The target is a DUF3958 family protein from Listeria.

Target sequence: MNEWEKLNTQERVLLEQEDHIRQEIKQLSYIKAQYDSNLREGRNFIHECEQLFHKSDKPYFYQQAMDEFSYESRQAITYLEETEETTYREKKKMEQELNDVMHHKRKLALAAKESNL

Starting binder sequence: DDDELERLRDEFEFRHDEIQDAFRRVLEDDEDPELGEKAERIFRILARFFRHAFGDPDVDPDEAERLFERFLRLIDPLFSRDGFERDLDDDRDD

Modelled complex:
């Protein structure tokens, strides 16, 4: 396989991977938005339950539940944010690799043109 | 009123078992077991909290039913990642 054909194959693979990563970023953004919304509603739910059952003989139970919910919610959101950041970095890396392949193909095409003179 | 509250408690326990089984299936799928585990922990916190609230003999059954319906809607997106709608139009994002 000559170098031009190897670069064409590499370009095709990188384009497919870039499209996949772009779809992953959109899916992650959607999932994160759904988690943000649902976890906010979860805090409201715990607060409403606290108001309804204010006379409970375990007043710290609701505060402890809110603290645990807030902690686990932050861990889930942090995980999604870290996954987004990792996926964006991979997208940037693939964009650079694609740019390098296209640059190399241009140099080969120019060299081939000069040889035909 | 006591009969209505007992019915709600029975329905909650049945739904709780269904939802817990759904989380087990998500974790076995291996697509994103770390997110699934975090979602299950959040579900367990909400379920424990709601079960405690349902144990209060002074609870208004109408308010308990409203909160139970909200609980179910809160949990649905966390355990069913196939239930997330992904009508994304990437042709429009340039």
């Amino acid at each position: 396989m000559n170098e031009w054909e190897k670069l064409n194959t590499q370009e095709r693979v990188l384009l497919e991977q870039e499209d996949h990563i772009r779809q992953e970023i959109k899916q992650l953004s959607y999932i994160k938005a759904q988690y943000d919304s649902n976890l906010r509603e979860g805090r409201n739910f715990i607060h409403e339950c606290e108001q309804l059952f204010h006379k409970s003989d375990k007043p710290y139970f609701y505060q402890q539940a809110m603290d645990e919910f807030s902690y686990e919610s932050r861990q889930a959101i942090t995980y999604l944010e870290e996954t987004e950041e990792t996926t964006y970095r991979e997208k940037k890396k693939m964009e650079q690799e694609l740019n390098d392949v296209m640059h190399h193909k241009r140099k080969l095409a120019l060299a081939a043109k000069e040889s035909n003179l | 009123d006591d009969d209505e509250l007992e019915r709600l408690r029975d329905e909650f326990e049945f739904r709780h078992d269904e939802i817990q089984d759904a989380f087990r299936r998500v974790l076995e799928d291996d697509e994103d077991p770390e997110l699934g585990e975090k979602a299950e922990r959040i579900f367990r916190i909400l379920a424990r909290f709601f079960r405690h609230a349902f144990g209060d003999p002074d609870v208004d059954p109408d308010e308990a039913e409203r909160l139970f319906e909200r609980f179910l809607r809160l949990i649905d997106p966390l355990f069913s990642r196939d239930g997330f709608e992904r009508d994304l139009d990437d042709d429009r994002d340039d």

Every structure and binding effect described here comes from computation, and none has been measured.

The first variant, with the starting binder as the reference, is E85K. Binder E85, in helix 4, has no steady contact with the target. The predicted outcome for engagement of the target is essentially no change. The lysine only grazes target Q27, probably too lightly for the charge reversal to matter.

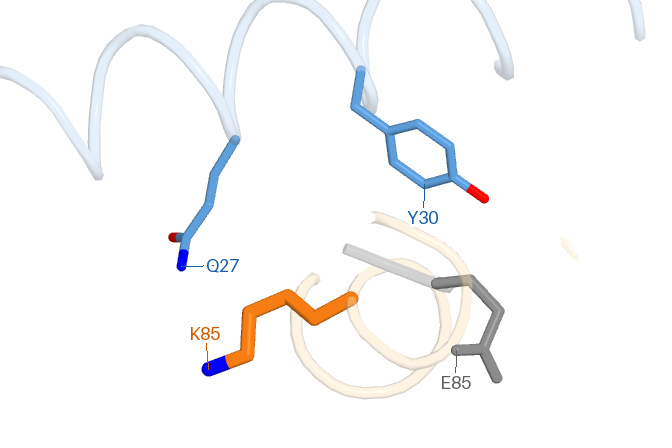
E85K near target Q27 and Y30, with the old side chain gray, the new one orange and target residues blue. Here and below, any dashes link polar atoms that lie close in one sampled model; only those that persist from model to model count as bonds in the text.

L88I changes another helix 4 residue without a lasting target contact. The modeled complex suggests that binding stays about the same. Isoleucine also keeps clear of the target, so the starting binder remains the reference.

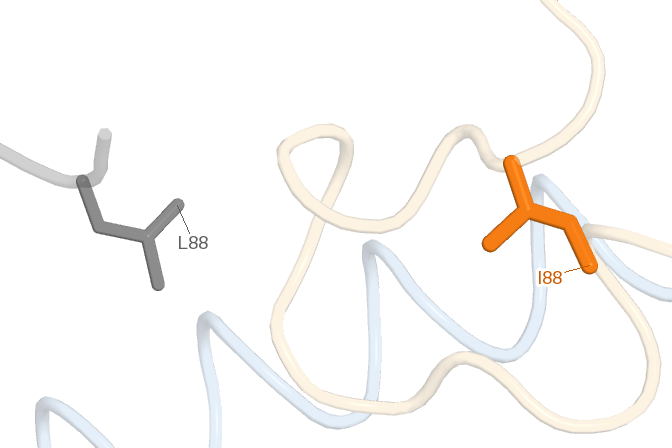
L88I with the old binder laid onto the new pose, and no target residue close enough to be drawn.

D32P/L35P changes a loop aspartate that hydrogen-bonds to and packs against target Y79, and a helix 2 leucine that lies against target Y35, Y79 and L80. The pair appears to compromise predicted binding severely, and the binder can no longer be placed with confidence. Proline removes the aspartate's hydrogen-bonding group and tends to disrupt helices, so either mutation could be responsible.

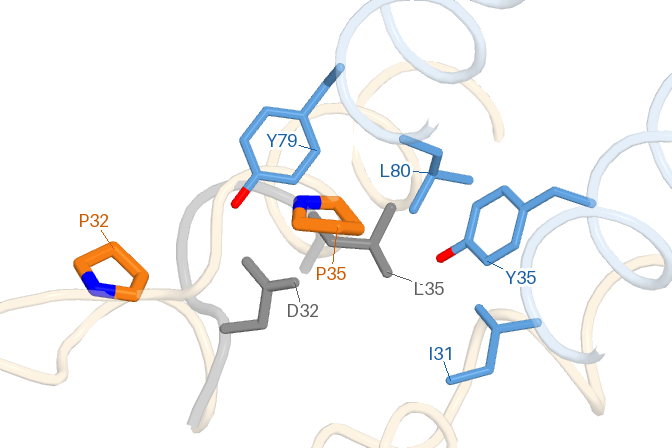
D32P/L35P beside target I31, Y35, Y79 and L80.

E34D/E85Q shortens a helix 2 glutamate resting on target Y79 and neutralizes the noncontacting binder E85. Basically, this leaves predicted binding where it was. D34 still reaches Y79, Q85 finds no steady partner, and binder L67 adds packing on target E48. The shorter acid seems sufficient here.

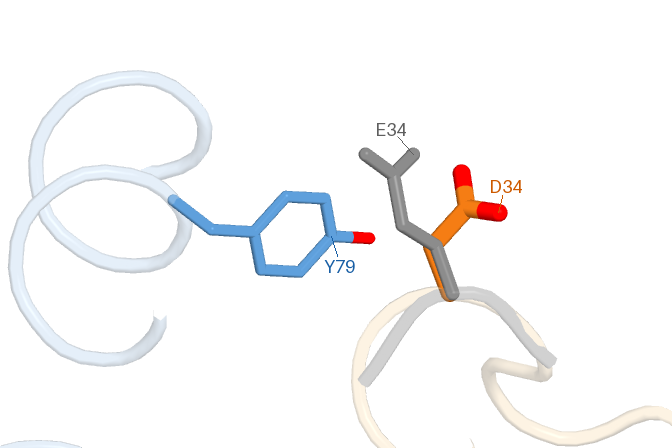
E34D beside target Y79.

R41F/R70S replaces two binder arginines: R41 packs on target E72, while R70, in helix 3, forms salt bridges with target E41 and E48 and lies against F45. The predicted outcome is a large loss, with no reliable bound arrangement. Removing positive charge opposite these acidic residues may be costly, as may serine's short reach, but the two mutations cannot be separated.

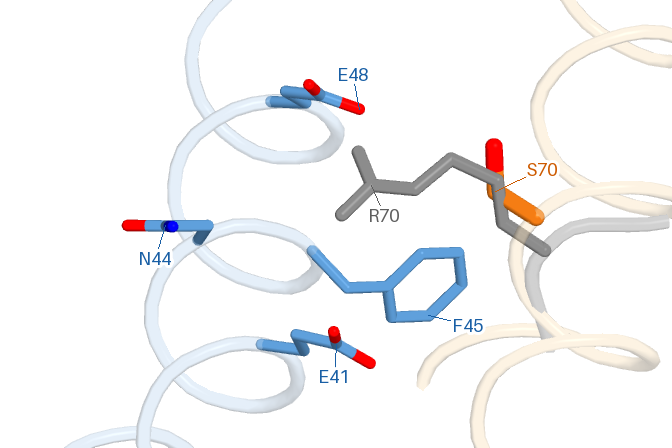
R70S among target E41, N44, F45 and E48.

I42T changes a helix 2 isoleucine nestled against target L39, F69 and E72. The model suggests that it loosens binding greatly, and the binder's placement becomes uncertain. Threonine keeps the branched shape but is smaller and polar, which probably suits this largely hydrophobic patch poorly.

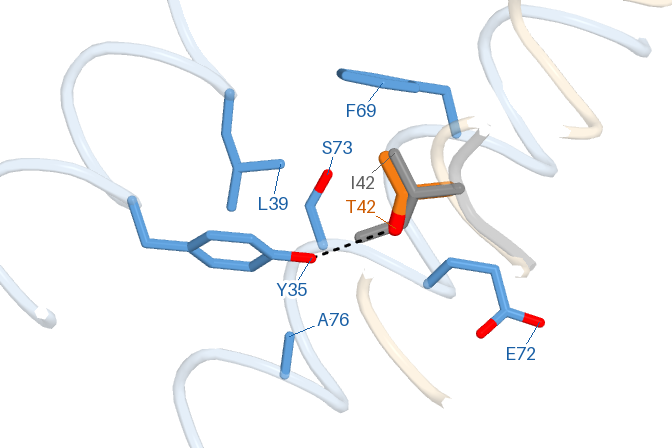
I42T with target L39, F69, E72 and their neighbors.

L46F enlarges the binder leucine, one turn further along, that contacts target I46 and F69. It appears to weaken predicted binding, and no dependable complex emerges. Extra hydrophobic bulk alone seems not to help here, although there are no trustworthy new contacts to show why.

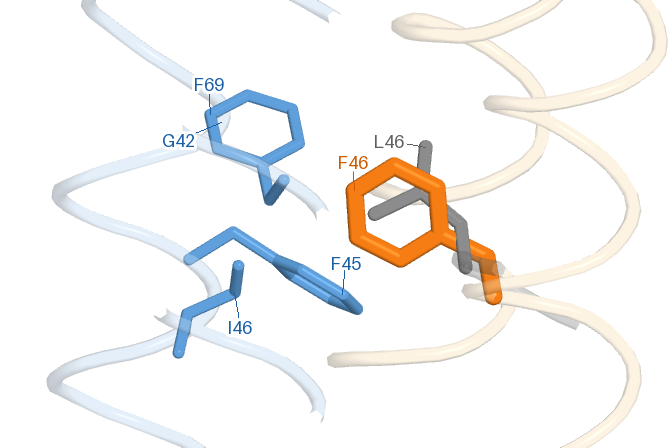
L46F among target G42, F45, I46 and F69.

L35V shortens the binder leucine lying against target Y35, Y79 and L80. This pushes predicted binding sharply downward and leaves the docking unresolved. Valine has less reach and favors helices less than leucine, and either could matter. Position 35 is therefore sensitive even without a change at D32.

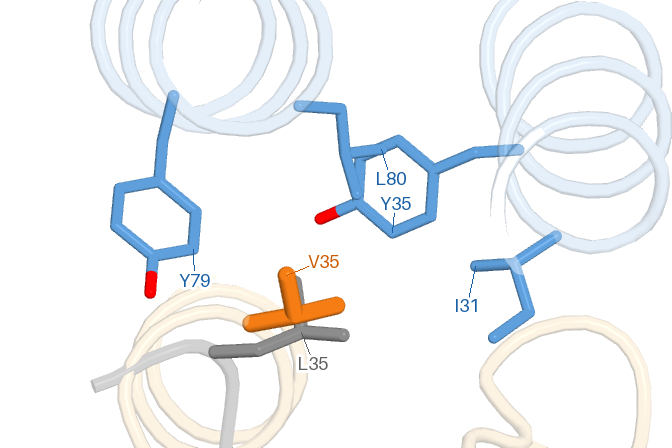
L35V among target I31, Y35, Y79 and L80.

R70Y/R86L replaces the binder arginine that pairs with target E41 and E48 and packs on F45, along with a helix 4 arginine lacking steady contacts. The predicted outcome is little change, so the reference stands. Y70 keeps the F45 packing and hydrogen-bonds to target N44 and to both the side chain and backbone of E41, while L86 stays out of contact. These bonds may compensate for the lost salt bridges, something a short serine would struggle to do.

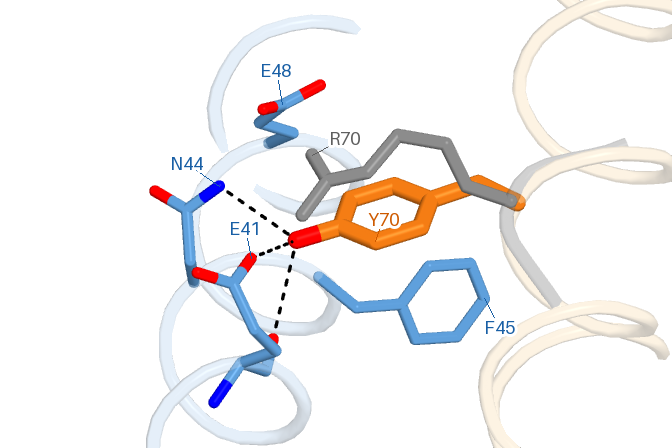
R70Y among target E41, N44, F45 and E48.

L46Y returns to the binder leucine touching target I46 and F69. The modeled complex suggests that it tightens binding, and this variant becomes the reference. Y46 hydrogen-bonds to the side chain and backbone of target N38 and packs on G42, F45 and F69. Binder L78 also gains contact with N38, although binder I42 loses target F69 and E72, and binder F49 loses target F45. Since phenylalanine fared worse than leucine, the hydroxyl is the likely advantage, anchoring the ring in the space over the target's glycine.

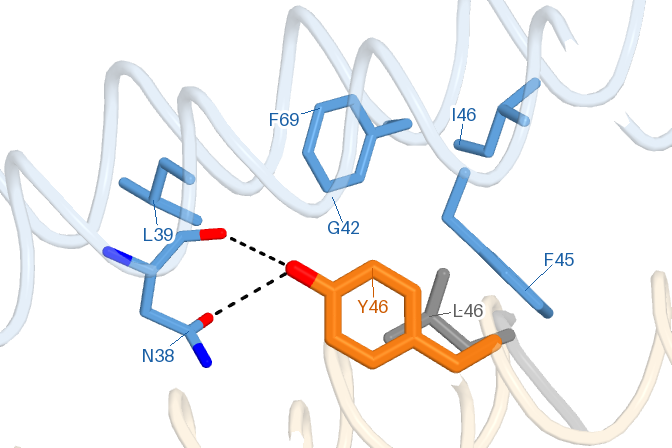
L46Y among target N38, L39, G42, F45, I46 and F69.

Y46H/L78F exchanges that tyrosine, with its bonds to target N38 and packing on G42, F45 and F69, and a helix 3 leucine touching target Y35 and N38. The pair appears to compromise predicted binding heavily, yielding no credible placement. Histidine may be too short to reach N38, or phenylalanine may crowd its site.

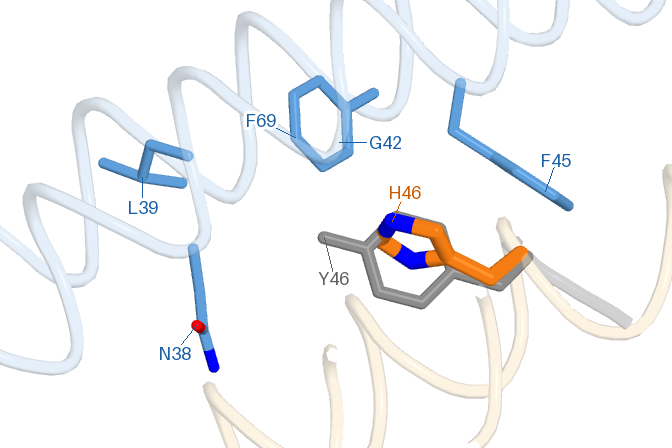
Y46H among target N38, L39, G42, F45 and F69.

H52E/E63D changes a helix 2 histidine that now rests on target F53 and F61, and a helix 3 glutamate touching target L52. Predicted binding moves upward, and both mutations enter the reference. E52 keeps the F61 contact and forms a salt bridge with target K58, D63 still touches L52, and binder L67 picks up target E48. The new charge pair is a plausible explanation, though neither mutation is tested alone.

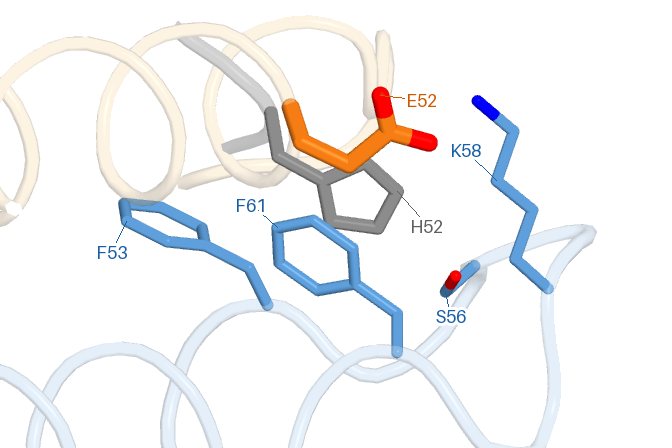
H52E near target F53, S56, K58 and F61.

L74H changes a helix 3 leucine that packs on target E41, G42 and F45 and has a backbone hydrogen bond to N38. The predicted outcome is a loss. H74 retains only E41. Binder V26 and L27 gain contacts around target Q34 and Y35, but the bond from binder Y46 to target N38 goes, as do binder K38's contact with target Q75 and binder R66's salt bridge to target E48. A polar ring probably fits the surface at G42 and F45 poorly and shifts its neighbors.

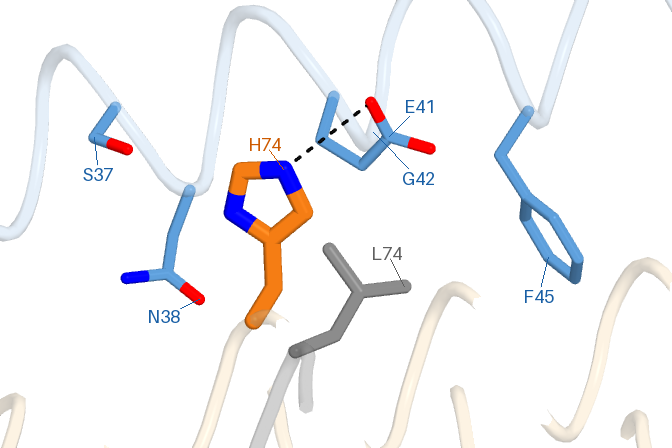
L74H among target S37, N38, E41, G42 and F45.

A53L/P77R enlarges a helix 2 alanine on target F53 and replaces a helix 3 proline that just brushes target N38. The model suggests no real change in binding, and neither mutation is kept. L53 stays on F53, while R77 hydrogen-bonds to target S37, packs on N38 and pairs with E41. Binder D56 and L78 gain hydrogen bonds, and binder V59 loses target F53. The contacts do not explain why these additions bring no net gain.

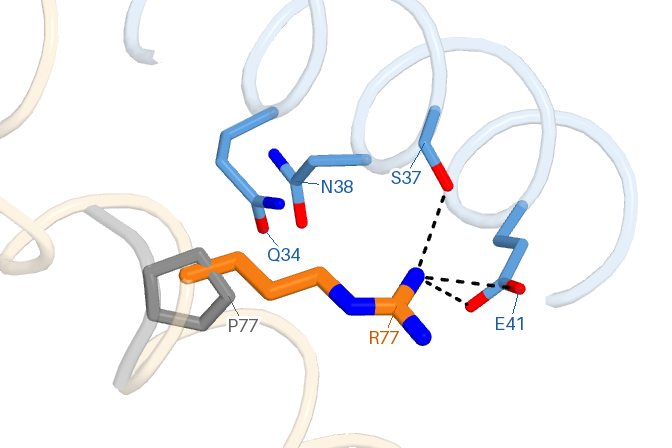
P77R near target Q34, S37, N38 and E41.

L35A/E52R trims the binder leucine on target Y35, Y79 and L80, and reverses the charge of the glutamate that meets target K58 and F61. The pair appears to damage predicted binding badly, leaving the complex poorly defined. Both are suspect: alanine is smaller still than the valine tried at position 35, and arginine would face a like charge in K58.

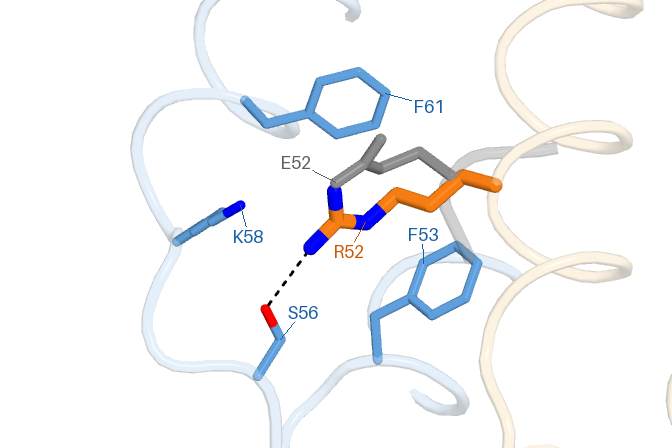
E52R near target F53, S56, K58 and F61.

F49V shrinks a helix 2 phenylalanine that contacts target I46, F61, Y62 and A65. Basically, it pushes predicted binding upward, giving a new reference. V49 packs on target I46, C49 and Y62, and binder R48 now reaches F61. The ring may have been too bulky to let the helix settle against the target.

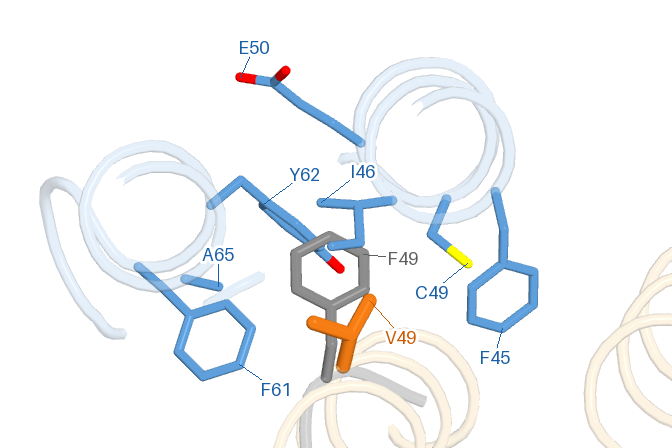
F49V among target I46, C49, F61, Y62, A65 and their neighbors.

V49A/P77G further shrinks the binder residue on target I46, C49 and Y62, and replaces the proline now packing on target N38. The predicted outcome is an improvement, and both are carried forward. A49 keeps I46 and C49 and makes a backbone hydrogen bond to Y62, while G77 only skims target Y35 and N38. Binder I45, Y46 and F50 gain target A65, I46 and F53 respectively, though binder A53 loses target C49. Closer seating of helix 2 would fit the preceding result, but the glycine may also contribute.

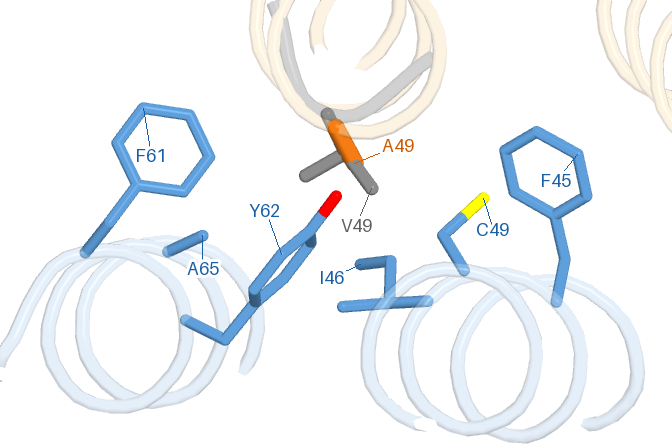
V49A among target I46, C49, Y62 and their neighbors.

A53L/F84M changes the binder alanine on target F53 and a helix 4 phenylalanine on target Q27 and Y30. The modeled complex suggests that binding hardly changes, so the reference stays. L53 spreads across target C49, L52 and F53, and M84 keeps Y30, adding a backbone hydrogen bond. Binder E52 and D56 gain contacts, while binder I42, A49 and F50 lose some, so the changes may cancel.

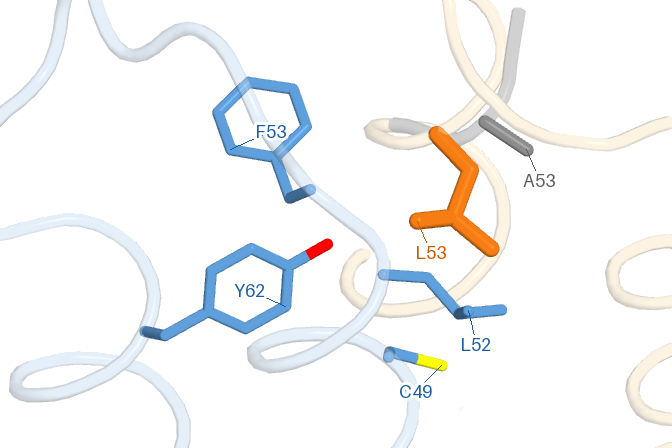
A53L among target C49, L52, F53 and Y62.

The best design overall carries L46Y/F49A/H52E/E63D/P77G. It is predicted to bind far better than the starting binder, with a confidently modeled interface.

Final binder sequence: DDDELERLRDEFEFRHDEIQDAFRRVLEDDEDPELGEKAERIFRIYARAFREAFGDPDVDPDDAERLFERFLRLIDGLFSRDGFERDLDDDRDD

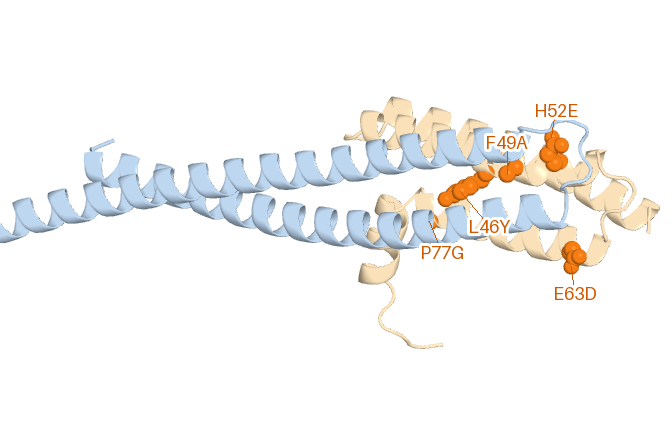
The whole final complex, with the target pale blue, the binder pale orange and side chains that differ from the start as orange spheres.

For this target, the predictions favor a hydrophobic face along binder helices 2 and 3: leucine at 35 against target Y35, Y79 and L80, isoleucine at 42 against target L39 and F69, and leucine at 74 over target G42 and F45. Binder position 46 does best with tyrosine, which combines packing with hydrogen bonds to target N38, and position 49 with a small side chain against target I46 and C49.

Around this core, the models support an acid at binder position 52 facing target K58, and a long residue at 70, arginine or tyrosine, that covers target F45 and reaches polar partners. The changes tried in helix 4 make little predicted difference. The predictions argue against shortening binder L35, making 42 or 74 polar, and placing phenylalanine at 46 or 49. Prolines at 32 and 35, histidine at 46, arginine at 52 and the joint loss of arginines 41 and 70 also look unfavorable, although that evidence comes only from paired mutations.